Interviewer: The target is a Flavobacteriaceae protein annotated as a viral A-type inclusion protein, possibly just one domain of it.

Its sequence: MKNKNMKPQVLLSVFIICFIFSCKEHQPKEAQEFNKKMEQTIAIHDQVMPKMSDINQLLNQLENQIDSTNRAQIESAMQKLQDSHESMMKWMKSFGDEFSKTEINQGIQTKNVDSLQLRLKALEKYNIEAKNLKKHISEAIENANALIEKES

The starting minibinder, 66 residues long: MKEELLKEADKEFQEFQEKYKEFRKKVKELKKAGAPDAEELEEMIDDLRFFLFKMDYVIQKRLIKR

Predicted starting complex, target first:
Amino acid sequence: MKNKNMKPQVLLSVFIICFIFSCKEHQPKEAQEFNKKMEQTIAIHDQVMPKMSDINQLLNQLENQIDSTNRAQIESAMQKLQDSHESMMKWMKSFGDEFSKTEINQGIQTKNVDSLQLRLKALEKYNIEAKNLKKHISEAIENANALIEKES
Amino acid sequence: MKEELLKEADKEFQEFQEKYKEFRKKVKELKKAGAPDAEELEEMIDDLRFFLFKMDYVIQKRLIKR
Repeated sequence: MKNKNMKPQVLLSVFIICFIFSCKEHQPKEAQEFNKKMEQTIAIHDQVMPKMSDINQLLNQLENQIDSTNRAQIESAMQKLQDSHESMMKWMKSFGDEFSKTEINQGIQTKNVDSLQLRLKALEKYNIEAKNLKKHISEAIENANALIEKES
Repeated sequence: MKEELLKEADKEFQEFQEKYKEFRKKVKELKKAGAPDAEELEEMIDDLRFFLFKMDYVIQKRLIKR
């Protein structure tokens, strides 16, 4: 039983594991939750940006298809596209005004729990709105594409 | 004609952002690995991310002008 001594590599491994755990104690749980939610929200924004660019091309295609028989349908689809684009533009401006460069890129810096909870609640609202906007934009695009395909 | 140039710029910007995302990911990996100067590089690339977000807004505002 005396040969059950720690080998140098076992001791080194334990030391490395302890060192890694020490590095992870820098962020409060609430700050980690904020940072995760921020990345999710920005990811939704990034997913929507190509769709926003598609809207301009769809508006041009729909406008070129207007005639005396389809005007009401085409204009309704164009209005849905324009409204969804405008709503996302308002969200982007509001989001950029609400959150600092540091909060967006580095994470939340305060360690005050009450402040963290207020910022997290605000971020959750923007996250929910971004999800809803992505859905509405996608629906407006699908509606426009369906009309364009009928003319094909 | 200005509309055509703006469409081209938007396309180029979206492609640039995809390459930027890959680079940002590498910078984060370098920081996690403890590479020298990774913290300074991360700060600079995060500043750029913030400006790219604002540029998205400016470009999209100009694309839909009806």

What does the site look like?

Designer: It is helical. The target offers acidic E39 and D46, nonpolar side chains such as I42, M49, M89, M92 and I104, and polar ones such as H45, S53, H85, K101 and N105. The binder lays its second helix along this surface, with support from its first. The structures are computed, and every effect on binding is a judgment from a predicted interface, with nothing measured.

Interviewer: Take the binder mutant Q14R+E42R+R49E+F50R. What do the old residues touch?

Designer: Q14 grazes target M49, P50 and S53, while E42 has no steady partner. R49 forms a salt bridge with target E39 and lies against I42 and N105; F50 rests on target K101 and I104. The mutant is predicted to bind more weakly, and has no reliable pose. Charge clashes with target E39 and K101 are plausible, but the swaps can't be separated.

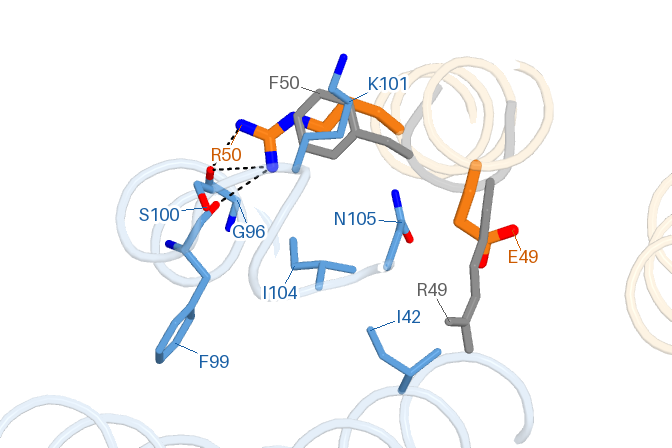
F50R and R49E near target I42, K101, I104 and N105, with old side chains gray, new ones orange and target residues blue. The close-ups each come from a single predicted structure, whose polar contacts are dashed; a bond that most other predictions lack is treated as absent in the text.

Interviewer: What about R66Q? That last residue touches target L59, hydrogen-bonds to N60 and pairs with E63.

Designer: Predicted binding is about the same. Glutamine keeps none of those contacts steadily, so they probably contribute little, as is common at a flexible chain end.

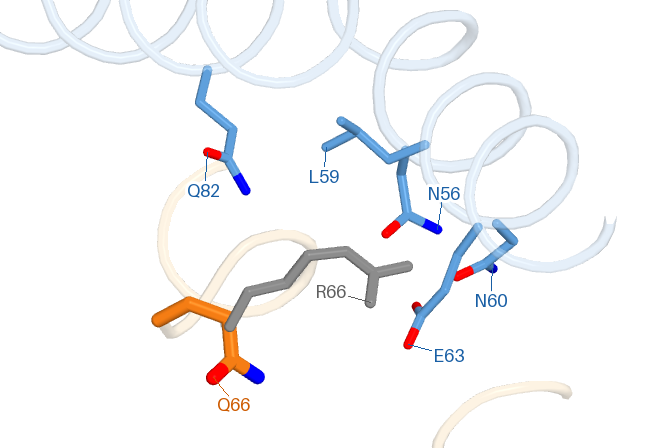
R66Q beside target L59, N60 and E63.

Interviewer: And K21R, where the lysine forms a salt bridge with target D46?

Designer: It is predicted to bind far more tightly and becomes the current lead. Arginine keeps the bridge, and its guanidinium group may hold the carboxylate better. Elsewhere, binder D47 and F50 gain hydrogen bonds around target N105 and Q106, while binder D46 loses contact with N105, so a shift in seating may also help.

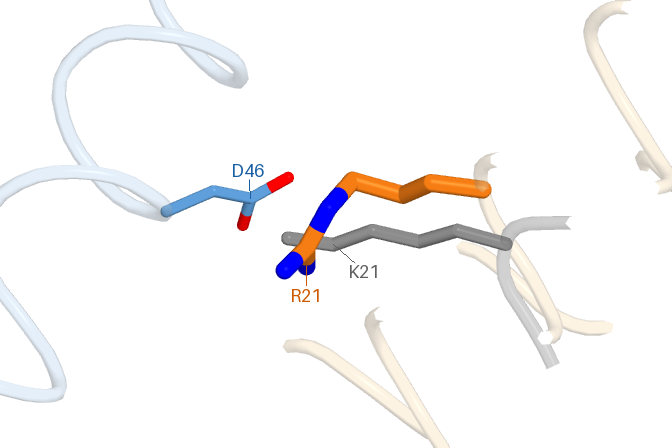
K21R with target D46.

Interviewer: On that lead, try E12K+R21K+R24L+D37G. R21 bridges to target D46, R24 to target E39, and the others have no stable contact.

Designer: The prediction is much weaker binding. K21 still reaches target D46, but L24 has no partner and binder R49 also loses target E39. Undoing K21R probably costs something, and leaving E39 without those partners may add to it.

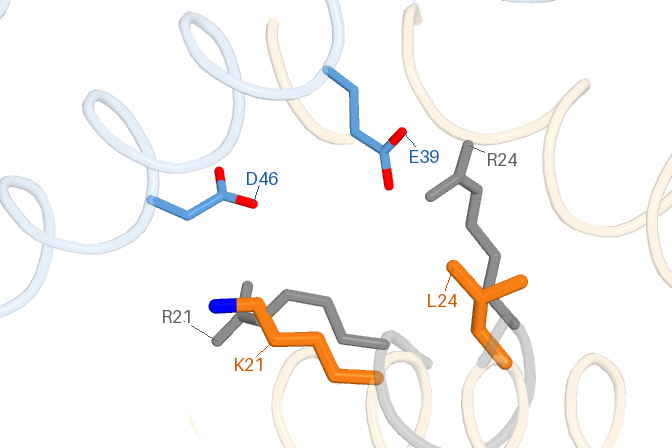
R21K and R24L with target E39 and D46.

Interviewer: A33E changes a first-helix residue with no regular target contact. Does it matter?

Designer: Predicted binding hardly moves. The glutamate finds no partner either, though binder E3 gains a hydrogen bond to target N56.

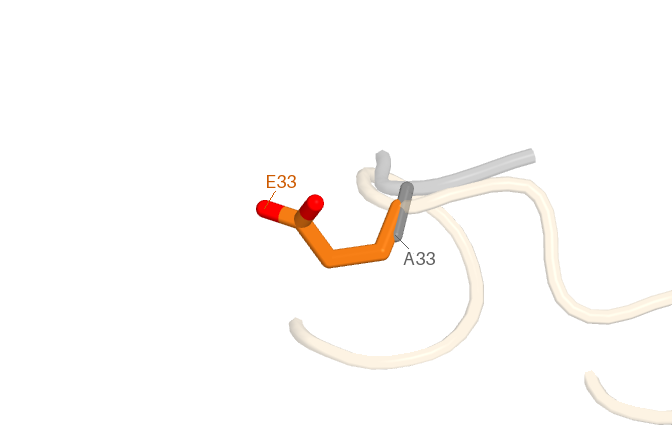
A33E, with no target residue close enough to draw.

Interviewer: How about L48I+R49E+F50R+F53T?

Designer: L48 brushes target N105, R49 holds target E39 and the I104 backbone, and F50 contacts target K101, I104 and N105. F53 nestles against target H45, W91, M92 and F95. This mutant is predicted to bind far more weakly, with no trustworthy pose. Removing both aromatic rings while reversing a charge likely takes too much from the core of the interface.

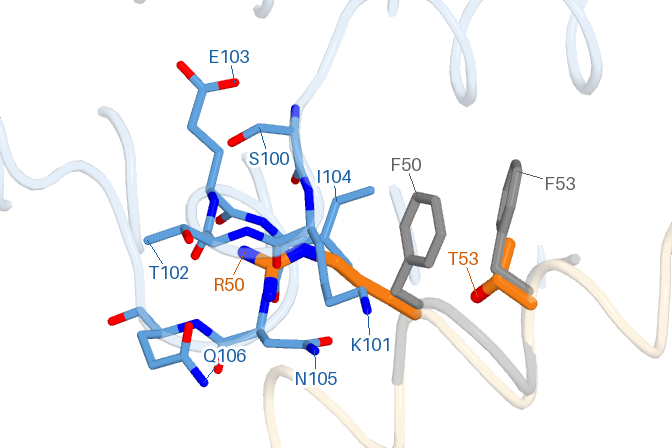
F53T and F50R laid onto the earlier design's pose, near target K101, I104 and N105.

Interviewer: Consider Q17K+I64L. Q17 has no lasting contact, and I64 sits against target I55, N56, L59 and H85.

Designer: Tighter binding is predicted, so this is now the current lead. K17 joins R21 in pairing with target D46. L64 retains target N56 and H85, and binder L63 settles against target S53. The added salt bridge is an appealing explanation, but neither swap appears alone.

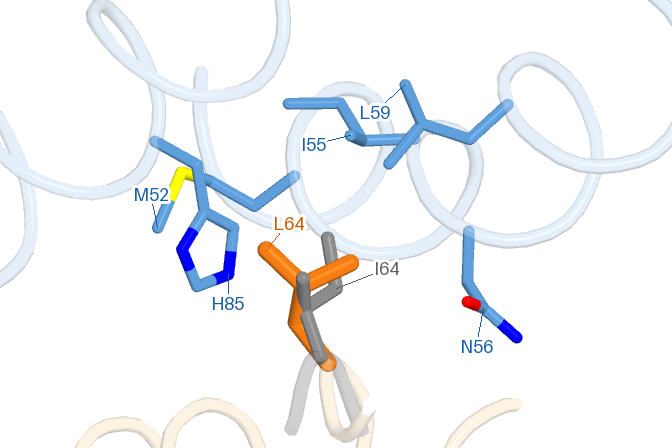
I64L among target I55, N56, L59 and H85.

Interviewer: What happens with F51Q, where the ring lies against target K101?

Designer: The mutant is expected to bind more weakly. Glutamine loses that contact, suggesting that the ring usefully covers the lysine's hydrocarbon stem.

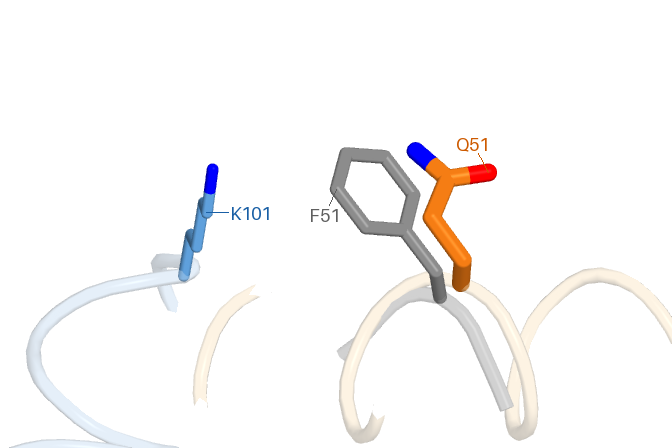
F51Q beside target K101.

Interviewer: Now E39Y+D46L, both on the binder. Its E39 has no steady contact and its D46 only skims target N105.

Designer: Binding is predicted to weaken. Y39 finds no partner and L46 still skims N105, so the contacts don't explain the loss.

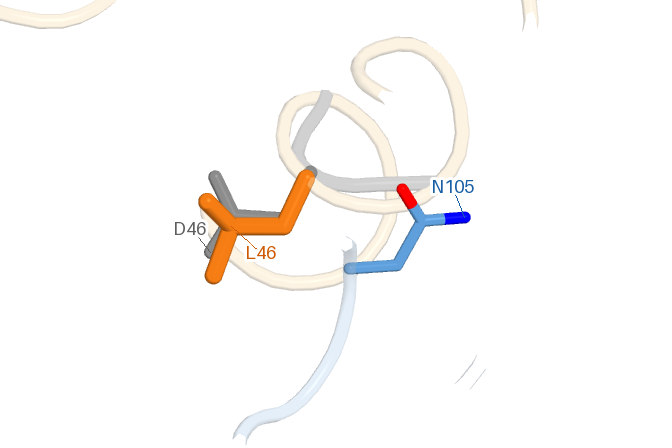
Binder D46L beside target N105.

Interviewer: And R21F+R49H? R21 pairs with target D46, and R49 with target E39 and the I104 backbone.

Designer: That is predicted to bind far more weakly. F21 touches target D46 but cannot balance its charge, and H49 hydrogen-bonds to target N105 instead of its old partners. Binder R24 leaves target E39 too. Losing these charge pairs is the likely cause.

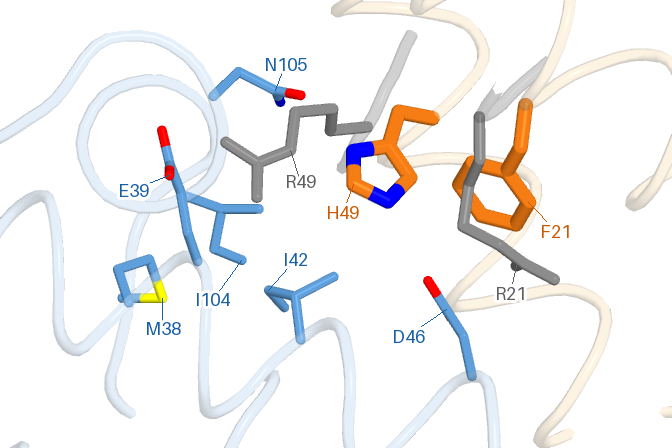
R49H and R21F near target E39, D46, I104 and N105.

Interviewer: K7E reverses a charge that sits just within reach of target N56. What follows?

Designer: There is no real change in predicted binding. E7 makes a hydrogen bond to N56, perhaps too exposed to water to be worth much.

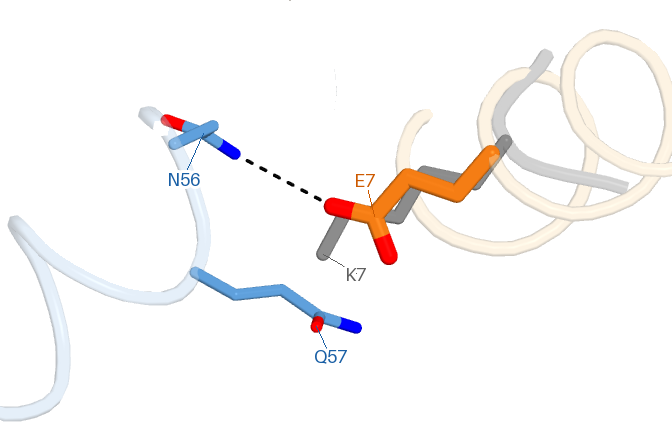
K7E near target N56 and Q57.

Interviewer: Next is K7L+F50M+V58I+K61E.

Designer: K7 grazes target N56, F50 contacts target K101, I104 and N105, V58 has no steady partner, and K61 brushes target M89. The mutant is predicted to bind more tightly and takes over as the current lead. L7 leans on target Q57 and M50 still covers K101 and I104, while I58 and E61 add no new contact. Binder R24 moves from target E39 to the N105 backbone. Better nonpolar fit at 7 or 50 could explain the gain, though no swap is isolated.

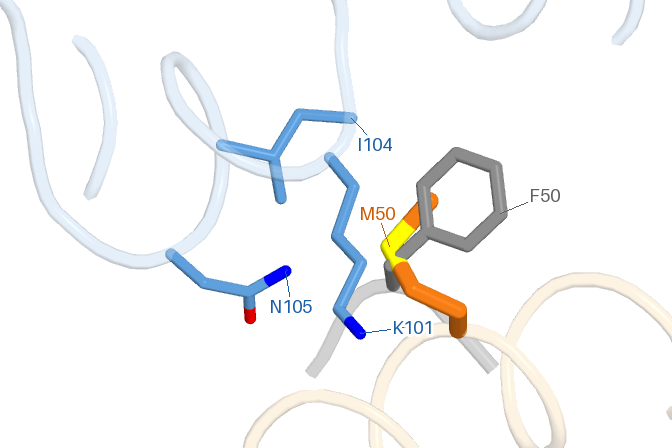
F50M with target K101, I104 and N105.

Interviewer: What of R49E+M50F? R49 engages target E39, I104 and N105, and M50 covers target K101 and I104.

Designer: Weaker binding is the prediction. E49 touches only I104 and F50 only K101. Binder R24 returns to target E39, apparently without making up the loss. Phenylalanine served in earlier leads, so I suspect the charge reversal more, but both could contribute.

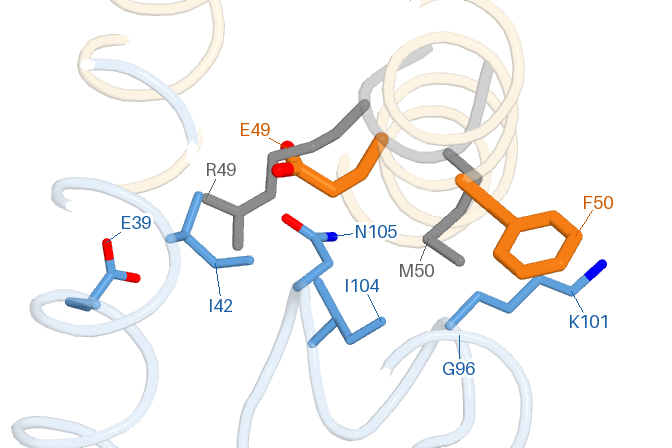
R49E and M50F near target E39, K101, I104 and N105.

Interviewer: Take D47W+D56E+Y57R+L63A.

Designer: D47 bridges to target K101. D56 lies against target H45 and M49, near the like charge of target D46. Y57 covers target M89 and M92, and L63 meets target S53 and N56. Predicted binding becomes far weaker. W47 touches K101 without pairing charges, E56 shifts to M49 and M92, R57 puts a positive charge beside target K93, and A63 scarcely reaches N56. Binder K17 and R49 also lose their salt bridges. Poorer charge matching and packing probably combine.

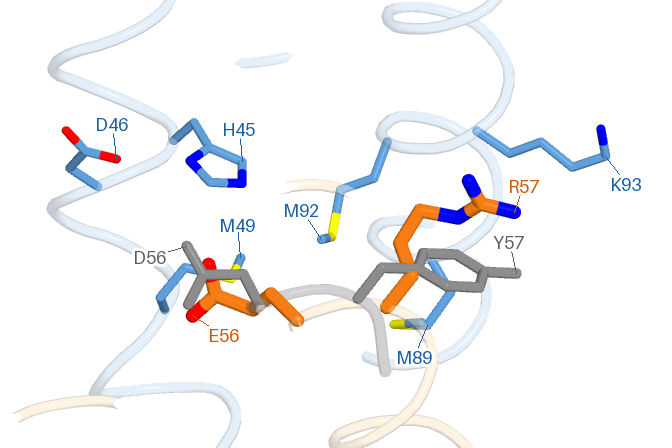
D56E and Y57R near target H45, D46, M49, M89, M92 and K93.

Interviewer: How does F53W+Q60G fare? F53 touches target I42 and H45; Q60 rests on target M52 and M89 and hydrogen-bonds to S53 and H85.

Designer: It comes out about level in predicted binding. W53 contacts target H45, W91, M92 and F95, and G60 bonds to H85 through its backbone. Binder L7 and Q14 gain packing. Either both swaps are tolerated or their effects cancel.

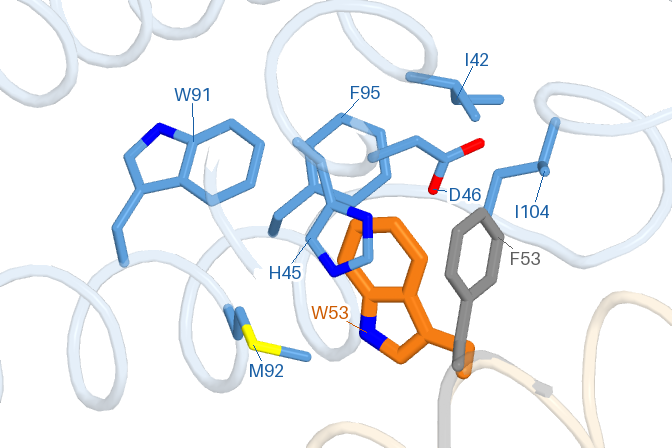
F53W among target I42, H45, W91, M92 and F95.

Interviewer: And Q14R+K17R+M50I+E61K?

Designer: Q14 brushes target M49 and P50, K17 pairs with target D46, M50 covers target K101 and I104, and E61 grazes target M89. The mutant is predicted to bind much more weakly. Yet the new residues keep nearly the same partners. Binder E3, L7 and R49 lose some contacts, hinting at altered seating, but the size of the drop is unexplained.

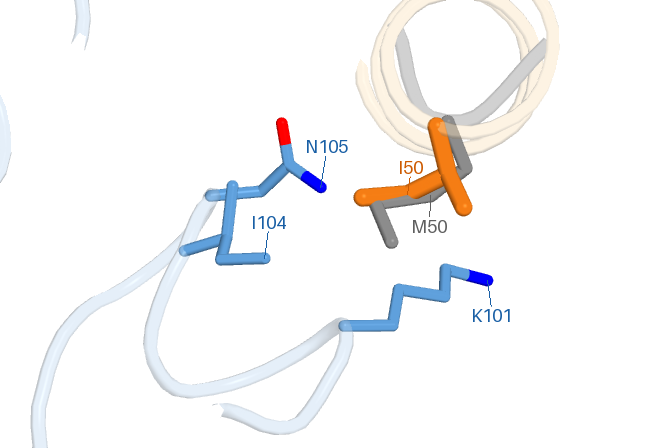
M50I with target K101, I104 and N105.

Interviewer: What about E3N, where the glutamate hydrogen-bonds to target N56 and N60?

Designer: Predicted binding is essentially unchanged. N3 only just reaches N56, so those bonds at the edge appear dispensable.

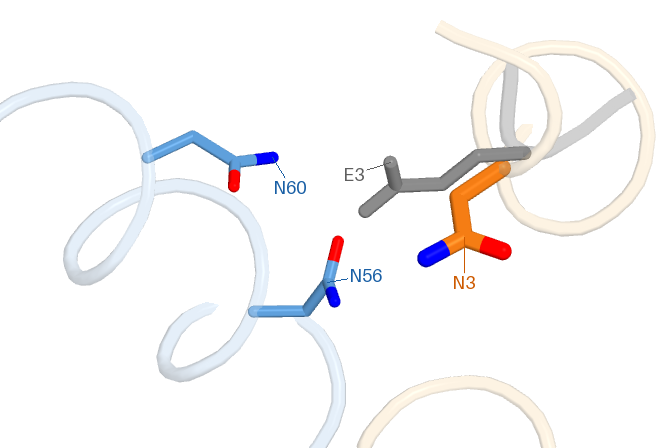
E3N near target N56 and N60.

Interviewer: Now E3N+L5E+D37G+Q60G. E3 bonds to target N56 and N60, Q60 contacts target M52, S53, H85 and M89, and the other two have no steady partners.

Designer: This one is predicted to bind more tightly, making it the current lead. N3 bonds to N56 and the G60 backbone to H85. Binder L7 gains target S53 and N56, and Q14 gains target M49, as in the earlier Q60G mutant. Glycine may let the helices sit closer. But that mutant and E3N alone show no predicted gain, so E5 and G37, though still without target contacts, may matter through the binder's fold.

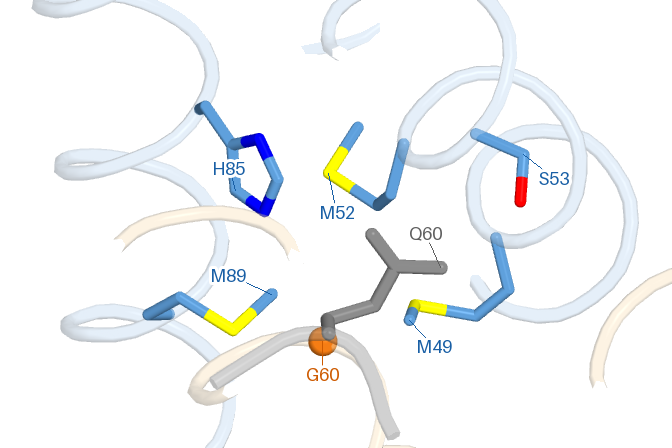
Q60G among target M52, S53, H85 and M89.

Interviewer: And K2T+N3L+E18K+L64E? N3 bonds to target N56, L64 lies against target H85 and E86, and K2 and E18 have no stable contacts.

Designer: The prediction stays about the same. L3 rests on N56, E64 keeps H85, and T2 and K18 find no partners. These peripheral positions seem tolerant.

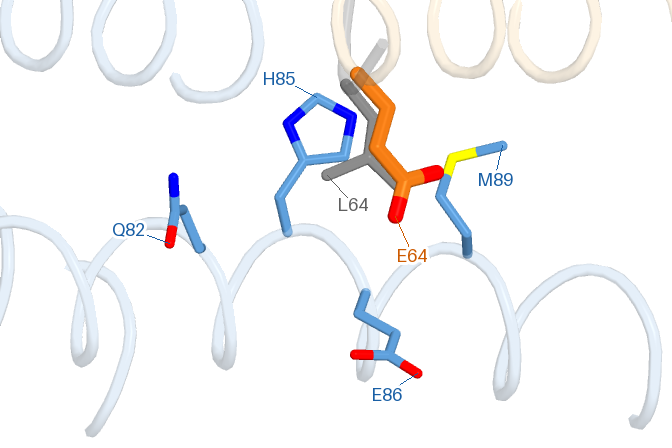
L64E near target H85 and E86.

Interviewer: Which design is best overall?

Designer: The lead that adds E3N+L5E+D37G+Q60G to K21R, Q17K+I64L and K7L+F50M+V58I+K61E. It is predicted to bind far more tightly than the start, with a confidently modelled interface.

Its sequence: MKNEELLEADKEFQEFKEKYREFRKKVKELKKAGAPGAEELEEMIDDLRMFLFKMDYIIGERLLKR

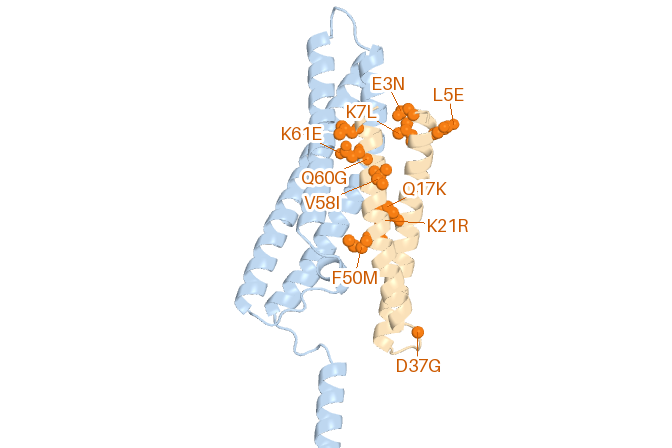
The final complex, target pale blue and binder pale orange, with side chains that differ from the start as orange spheres.

Interviewer: So what does this target want from a binder?

Designer: The predictions favor positive side chains facing its acids: arginine at binder 21, the clearest single gain, with lysine at 17 for target D46, and arginine at 49 for target E39. Around target K101 they favor aspartate at binder 47, methionine or phenylalanine at 50, and phenylalanine at 51. Aromatic residues at binder 53 and 57 cover the target's H45 and its M89 and M92, respectively. Leucines at binder 7 and 63 and glycine at 60 suit the region around target S53, N56 and H85, though that evidence comes from combined swaps.

The predictions disfavor mutants that remove the arginine at binder 21 or 49, shrink the nonpolar contacts at 51 or 53, or put arginine at 50 or 57 near the target's lysines. Polar contacts near the binder's ends appear to matter little.